Scientist: The target is the reverse transcriptase zinc-binding domain-containing protein from Haemaphysalis longicornis.

Target sequence: MRNIELAQKLDETSPENLEEKQKNFPWRTLINANVPGEAQDVTWKYGWSVLQTRTVLRRWGTTTTDKCVHCNQRETNEHAMVQCTVAKTFWLIVSRAHRQLRIRDFLEGRRCPRNPLAVLIITIGLYVLWINRYTAVKQSRPRRNQWNLLIHMHTKLTENLEAELFFLGEEEFLRKWSCPFIEVQNGRVHLSCTPIHGLRFTGT

Starting minibinder: SPDSDDGFDGSDEEELLAAFIALVDSDDFSFDEFDFADAIFEAVLDNPEFDEDALERFADIFLAFLLRYLDNRR

Predicted starting complex, target first:
């Protein structure tokens, strides 16, 4: 089978689209990212469009459907990680939290992220989306569950940053990771967002 | 959620947002209310009358609440 025909039959990416995706993919920074091996593995597989989505599993006879559990469209790699309503909502919120990092430009194929924090967030976000997809597949009545998805993202991001804080010490950590939405207090990492104009929650 | 039988007429999006903020900003907000908050957020996201600016506003509010909630648990 010719490589072009194989790529077209997988319906994930033409050879041209795969080259375009890989041109903007942060391969070098990903190798150097201090993230869990499972998250790095998911990110590598996404970069190659080889995550075992329902499109692939149906072709192999492992499932009877190629439809996304959330939205009933074909579950390709790009659908599961970017284009699904669940993924789009997740990245909308994550991108709002980190506007300076321009994560949406990467997700839309316009820019290779170079900032280590941007690569960390993208890597953890792809992992969290993939793990949530497994959880939803096992449920009798899967829910979009955006709160649990965002809680999982926040937990993994904070755990990774706190591991870095412990390893580097505070001075070197701040030199590497400091930004307006990452603060260190008493050996703990606190994530914040840009204050919403005219809106304050009570309780502090 | 309100238990009233009144119909939702689409002009209530700002009232729904204000009710959501009042709920999650309450000192009595409990973890059991996450399912209700999540259902409100999904209803907003599925509403074709919400443009991208409205969705971004809801996203900013969910993010601010989430970060406050999680920071308070640590």
């Amino acid at each position: 089978m010719r490589n072009i025909e194989l790529a077209q039959k997988l319906d994930e990416t033409s050879p041209e689209n795969l080259e375009e995706k890989q041109k903007n993919f942060p391969w070098r920074t990903l190798i150097n990212a201090n993230v869990p091996g499972e998250a790095q593995d998911v990110t590598w597989k996404y970069g190659w469009s080889v995550l075992q989505t329902r499109t692939v599993l149906r072709r192999w006879g492992t499932t009877t459907t190629d439809k996304c559990v959330h939205c009933n469209q074909r579950e390709t790699n790009e659908h599961a990680m970017v284009q699904c309503t669940v993924a789009k909502t997740f990245w909308l919120i994550v991108s709002r939290a980190h506007r300076q990092l321009r994560i949406r430009d990467f997700l839309e194929g316009r820019r290779c992220p170079r900032n280590p924090l941007a690569v960390l967030i993208i890597t953890i976000g792809l992992y969290v989306l993939w793990i949530n997809r497994y959880t939803a597949v096992k449920q009798s009545r899967p829910r979009r569950n955006q709160w649990n998805l965002l809680i999982h993202m926040h937990t993994k991001l904070t755990e990774n940053l706190e591991a870095e804080l412990f390893f580097l010490g505070e001075e070197e950590f701040l030199r590497k990771w400091s930004c307006p939405f990452i603060e260190v207090q008493n050996g703990r990492v606190h994530l914040s967002c840009t204050p919403i104009h005219g809106l304050r929650f009570t309780g502090t | 959620s309100p238990d009233s039988d009144d119909g939702f007429d689409g002009s209530d999006e700002e009232e729904l947002l204000a009710a959501f903020i009042a709920l999650v900003d309450s000192d009595d907000f409990s973890f059991d209310e996450f399912d209700f908050a999540d259902a409100i957020f999904e209803a907003v996201l599925d509403n074709p009358e919400f443009d991208e600016d409205a969705l971004e506003r809801f996203a900013d509010i969910f993010l601010a609440f989430l970060l406050r909630y999680l920071d308070n648990r640590r």

All structures and binding outcomes here are predicted rather than measured.

What does F34M/F41L/A59G/A64F do to the binder?

Colleague: Binder F34 rests on target W147, F41 on T89, I93 and Q146, and A59 on L92 and I93, while A64 grazes C193, I196 and F201. Predicted binding is weaker, so the starting design stays. No reliable pose emerges, but glycine may loosen the binder's third helix, and phenylalanine may crowd position 64.

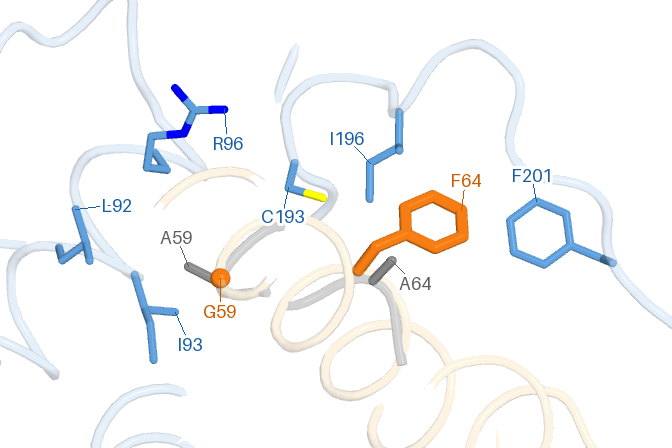
A64F and A59G near target L92, I93, C193 and I196, with old side chains gray, new ones orange and target residues blue. Only one of the repeated predictions is pictured each time, with dashes for its possible hydrogen bonds; some don't hold up in repeat predictions, and the text doesn't count them.

Scientist: How about I61T/L67V?

Colleague: I61 touches target I196 and L199, and L67 lies along L191, S192 and C193. This mutant scores below the start and cannot be placed confidently. Both side chains shrink, which probably costs nonpolar packing.

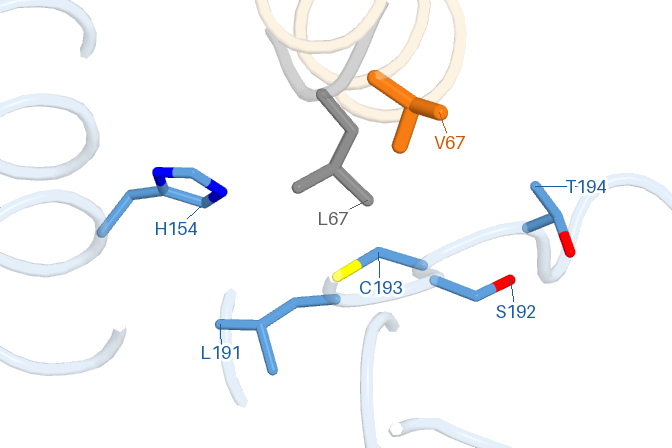
L67V beside target L191, S192 and C193.

Scientist: And D46N/E56Q?

Colleague: D46 forms a salt bridge with target R144, and E56 with R96 and R104. Computed binding goes down, leaving the start in place. The pose is uncertain, but neutral amides cannot form salt bridges, which may explain the loss.

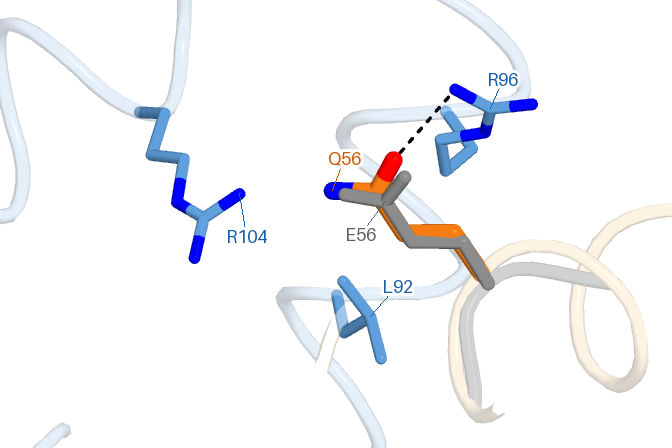
E56Q near target R96 and R104.

Scientist: What happens with L66V/D71R?

Colleague: L66 sits against target W147 and L150, while D71 only brushes H190. The pair is predicted to improve binding and becomes the running best. V66 keeps L150, and R71 lies on target H190, forms a salt bridge with E183 and hydrogen-bonds to Q185. Arginine's reach and positive charge plausibly help, though neither change is tested alone.

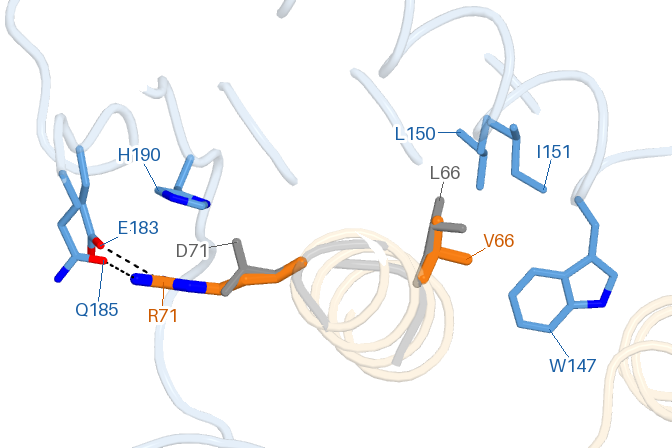
L66V and D71R with target W147, L150, E183, Q185 and H190.

Scientist: From there, A37V/F41Y/E56D/I61V?

Colleague: A37 has no stable partner, F41 touches target T89 and I93, E56 pairs with R96, and I61 meets I196 and L199. Predicted binding is much weaker, and the mutant is dropped. Without a dependable pose, I can only suggest that tyrosine's hydroxyl fits poorly or the shortened side chains lose reach.

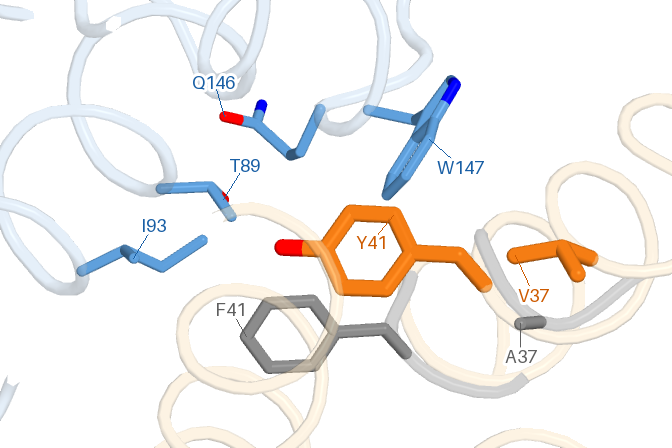
F41Y and A37V near target T89, I93, Q146 and W147.

Scientist: What about F34L/L63A/L67F?

Colleague: F34 contacts target W147, L63 covers I93 and A97, and L67 meets L191 through C193. Computed binding goes up, and all three are kept. L34 retains W147, A63 touches only A97, and F67 adds target H98 and H154. Shrinking position 63 may make room for the aromatic ring one helical turn away.

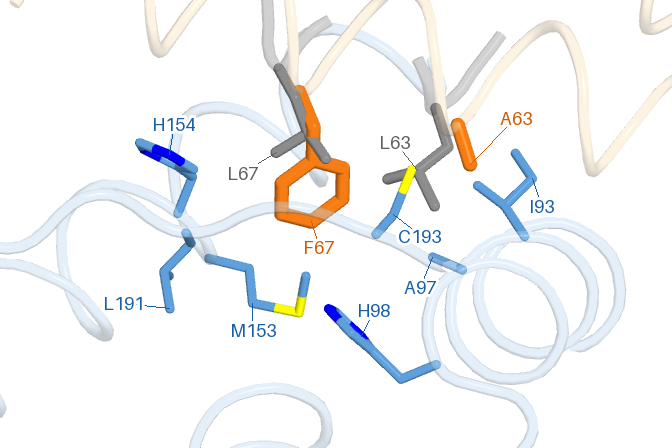
L67F and L63A among target A97, H98, H154, L191 and C193.

Scientist: And D46N/D60E/L70I?

Colleague: D46 now lacks a lasting contact, D60 pairs with target R96 and R99, and L70 leans on I151 and H154. This mutant scores above the running best and replaces it. The changed positions keep the same partners, so they offer no clear explanation. Elsewhere, among other shifts, binder D35 gains a hydrogen bond to target W147, and E52 regains a salt bridge with R104.

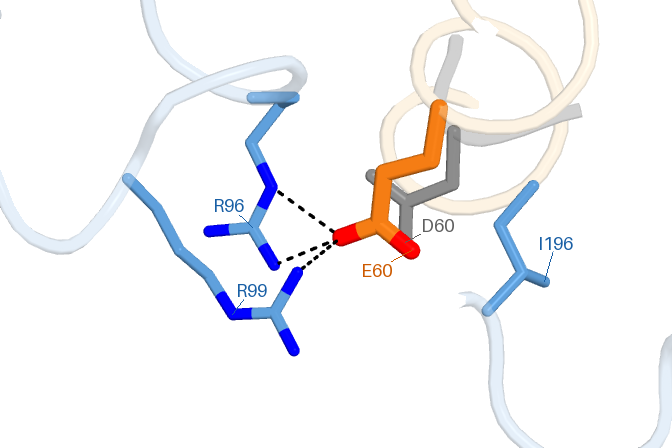
D60E beside target R96, R99 and I196.

Scientist: How does F20L/L45M/I61L/R68K fare?

Colleague: F20 has no regular partner, L45 touches target T89, I61 meets I196, and R68 lies against F201. The set is expected to enhance affinity and carries forward. M45 reaches target L92 as well as T89, L61 keeps I196, and neither L20 nor K68 holds a contact. Flexible methionine may fit the target helix better, though binder R71 also gains a hydrogen bond to target H190.

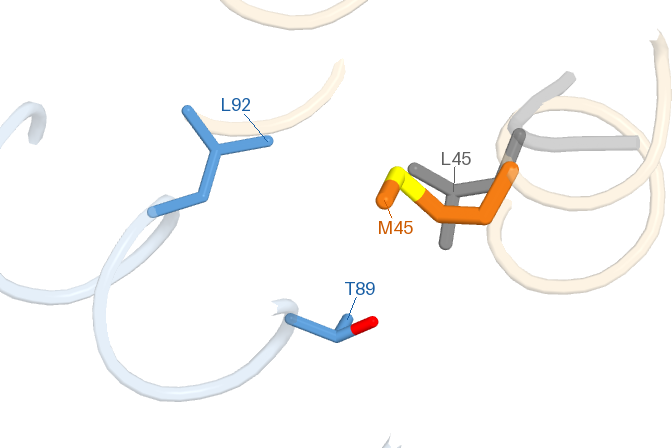
L45M next to target T89 and L92.

Scientist: What does A59Q/A64W do?

Colleague: A59 nestles against target L92, I93 and R96, and A64 against I196. Computed binding falls sharply, so both alanines stay. No trustworthy pose remains. The binder helix probably lies too close to the target for a larger side chain at one or both sites.

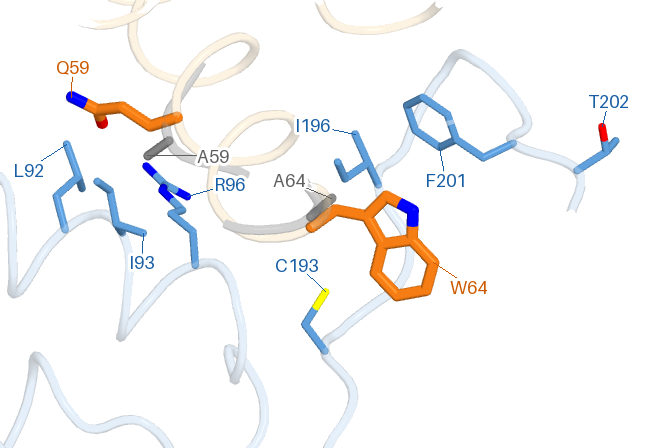
A59Q and A64W near target L92, I93, R96 and I196.

Scientist: And V24K/L55Y/F67A?

Colleague: V24 skims target L199 and F201, L55 skims L92, and F67 contacts H98, H154 and L191 through C193. The mutant scores far below the running best and is discarded. Its placement is unresolved, but losing the broadly packed ring is a likely contributor.

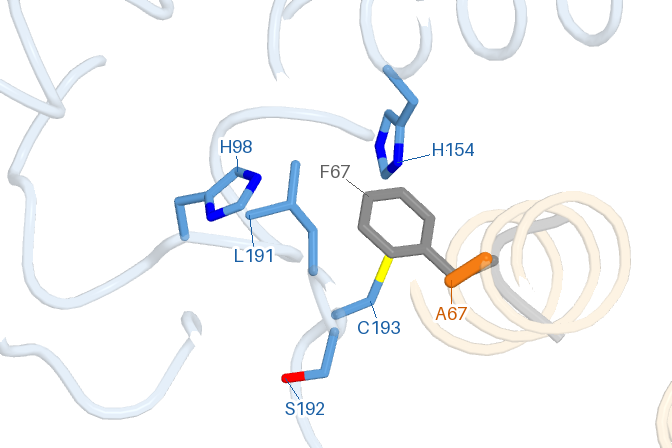
F67A among target H98, H154, L191, S192 and C193.

Scientist: What about F31V/K68R?

Colleague: F31 rests on target W147, while K68 has no consistent partner. Predicted binding is about the same, so neither is adopted. V31 still meets W147 and R68 stays unengaged, suggesting that position 31 needs no ring.

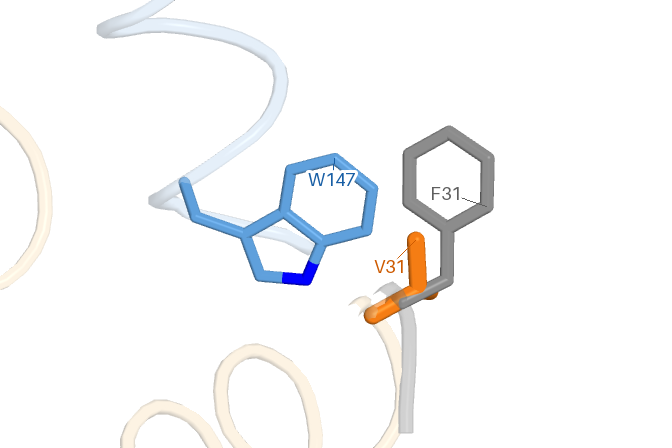
F31V beside target W147.

Scientist: How about F41I/R74Q?

Colleague: F41 lies on target T89 and I93. R74 touches target T158, pairs with E162 and hydrogen-bonds to the V189 backbone, but sits near positively charged R188. Predicted binding is stronger, making this the running best. Yet I41 only grazes target T89, I93 and Q146, and Q74 holds no contact. Relief of charge repulsion might contribute, but the contacts do not readily explain the gain.

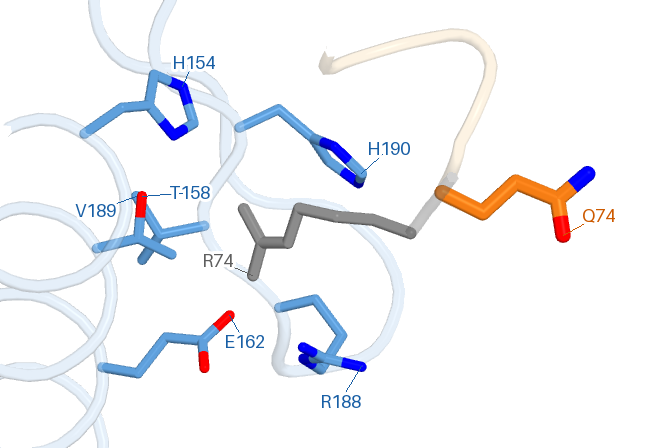
R74Q near target T158, E162, R188 and V189.

Scientist: What happens with F62R/A63E?

Colleague: F62 fits among target I93, Q146, W147 and L150, and A63 faces A97. The pair is predicted to impair binding severely and is set aside. There is no credible pose, probably because burying charges against this largely nonpolar surface is costly.

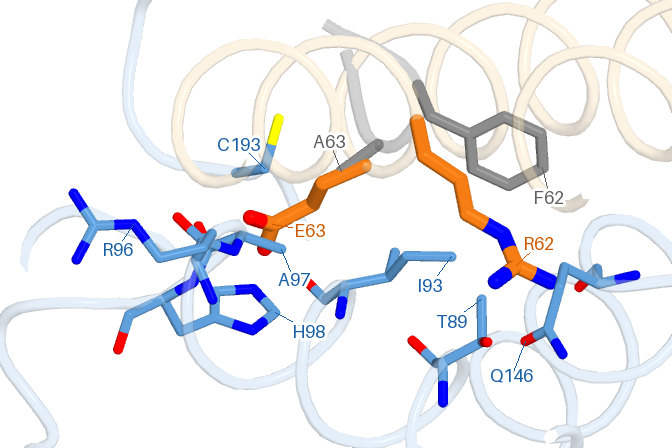
F62R and A63E laid onto the earlier design's pose, near target I93, A97 and Q146.

Scientist: And E14Y/D35L/E52D/A63I?

Colleague: E14 has no settled contact, D35 hydrogen-bonds to target W147, E52 pairs with R104, and A63 touches A97. Computed binding drops steeply, so none is kept. The pose is uncertain. Position 63 once held leucine, but branched isoleucine may fit badly beside binder F67, and disrupted polar contacts could also matter.

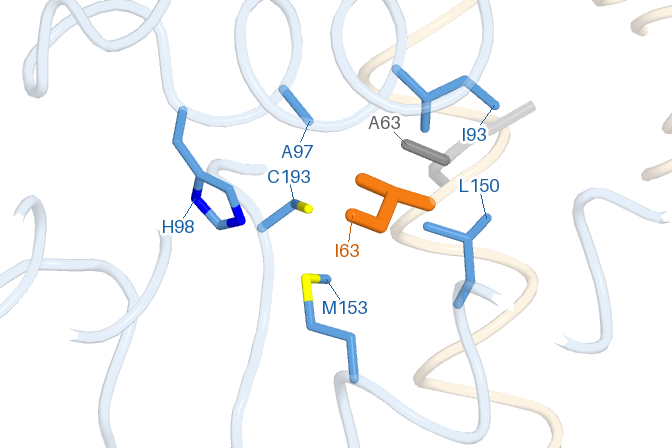
A63I near target I93, A97, H98 and L150.

Scientist: What does D25N/E60D do?

Colleague: D25 lacks a stable partner, while E60 bridges to target R96 and R99. The mutant scores level with the running best, which stays. N25 brushes target L199, and D60 keeps both salt bridges while touching I196. Either acid seems adequate at position 60.

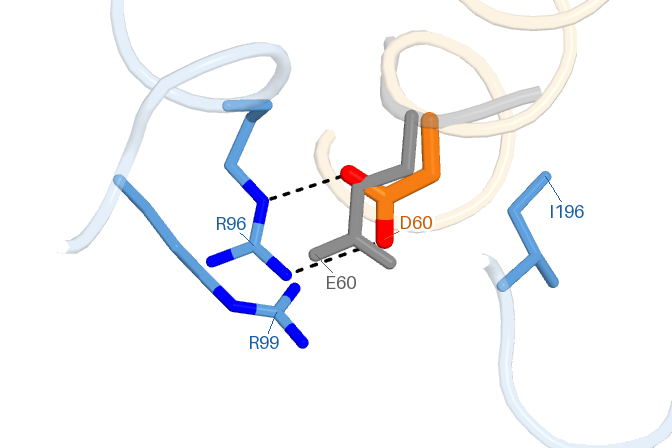
E60D with target R96, R99 and I196.

Scientist: How about F8E/D35N?

Colleague: F8 makes no persistent contact, and D35 hydrogen-bonds to target W147. Expected affinity is essentially unchanged, and the running best stands. E8 stays unengaged and N35 keeps the hydrogen bond, which apparently needs no charge.

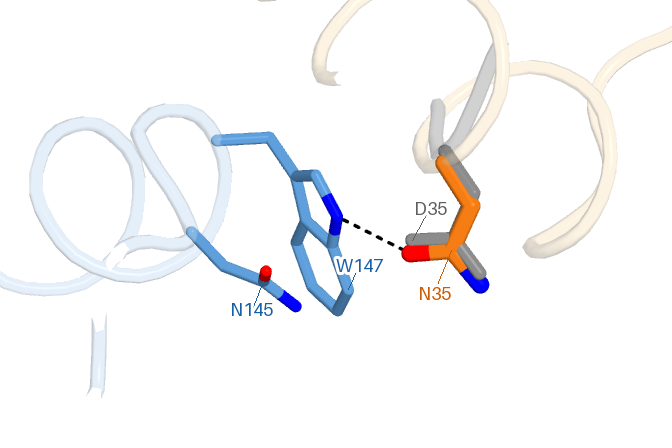
D35N near target N145 and W147.

Scientist: And D12K/F31R?

Colleague: D12 has no regular partner, and F31 leans on target W147. Computed binding holds about steady, so neither carries forward. K12 finds no partner, while R31 still lies on W147, plausibly because arginine can also rest against an aromatic ring.

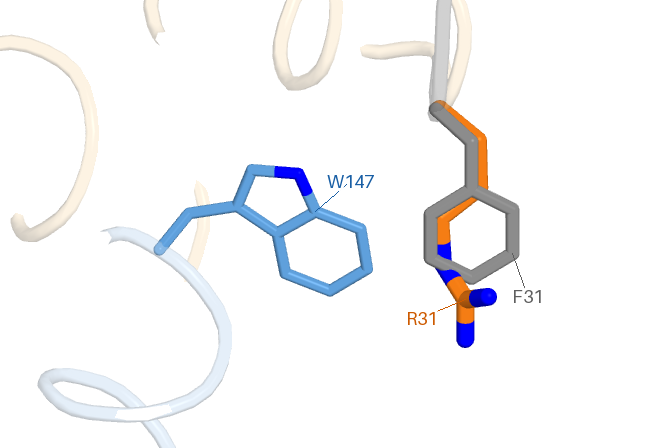
F31R beside target W147.

Scientist: Which design is best overall?

Colleague: The one that acquires F41I/R74Q, on top of L66V/D71R, F34L/L63A/L67F, D46N/D60E/L70I and F20L/L45M/I61L/R68K. Its predicted binding is far stronger than the start's, and its interface is modelled confidently.

Final sequence: SPDSDDGFDGSDEEELLAALIALVDSDDFSFDELDFADAIIEAVMNNPEFDEDALERFAELFAAFVFKYIRNRQ

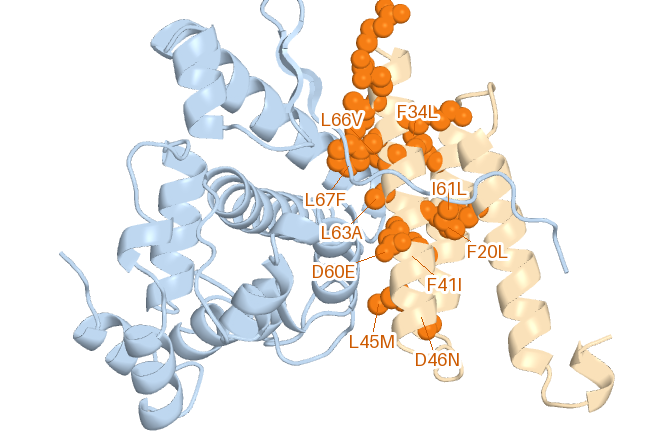
The final complex, with the target pale blue, the binder pale orange and side chains that differ from the start as orange spheres.

Scientist: So what does this target want from a binder?

Colleague: The predictions favor a nonpolar face on the binder's third helix: F62 against target I93, W147 and L150, F67 among H98, H154 and L191 through C193, and aliphatic residues at 66 and 70 against L150 and I151. Alanines at binder positions 59, 63 and 64 appear to allow close approach.

Around that face, they favor acids at binder positions 52, 56 and 60 for target R96, R99 and R104, and arginine at 71 for target E183. From the second helix, binder M45 covers target T89 and L92, L34 and a hydrogen-bonding residue at 35 meet W147, and D38 engages the backbone of Q146 and W147. Binder position 31 is tolerant.

The predictions disfavor bulk at binder positions 59 and 64, charge at 62 and 63, and a small side chain at 67. Every mutant combines changes, so these individual preferences remain inferences.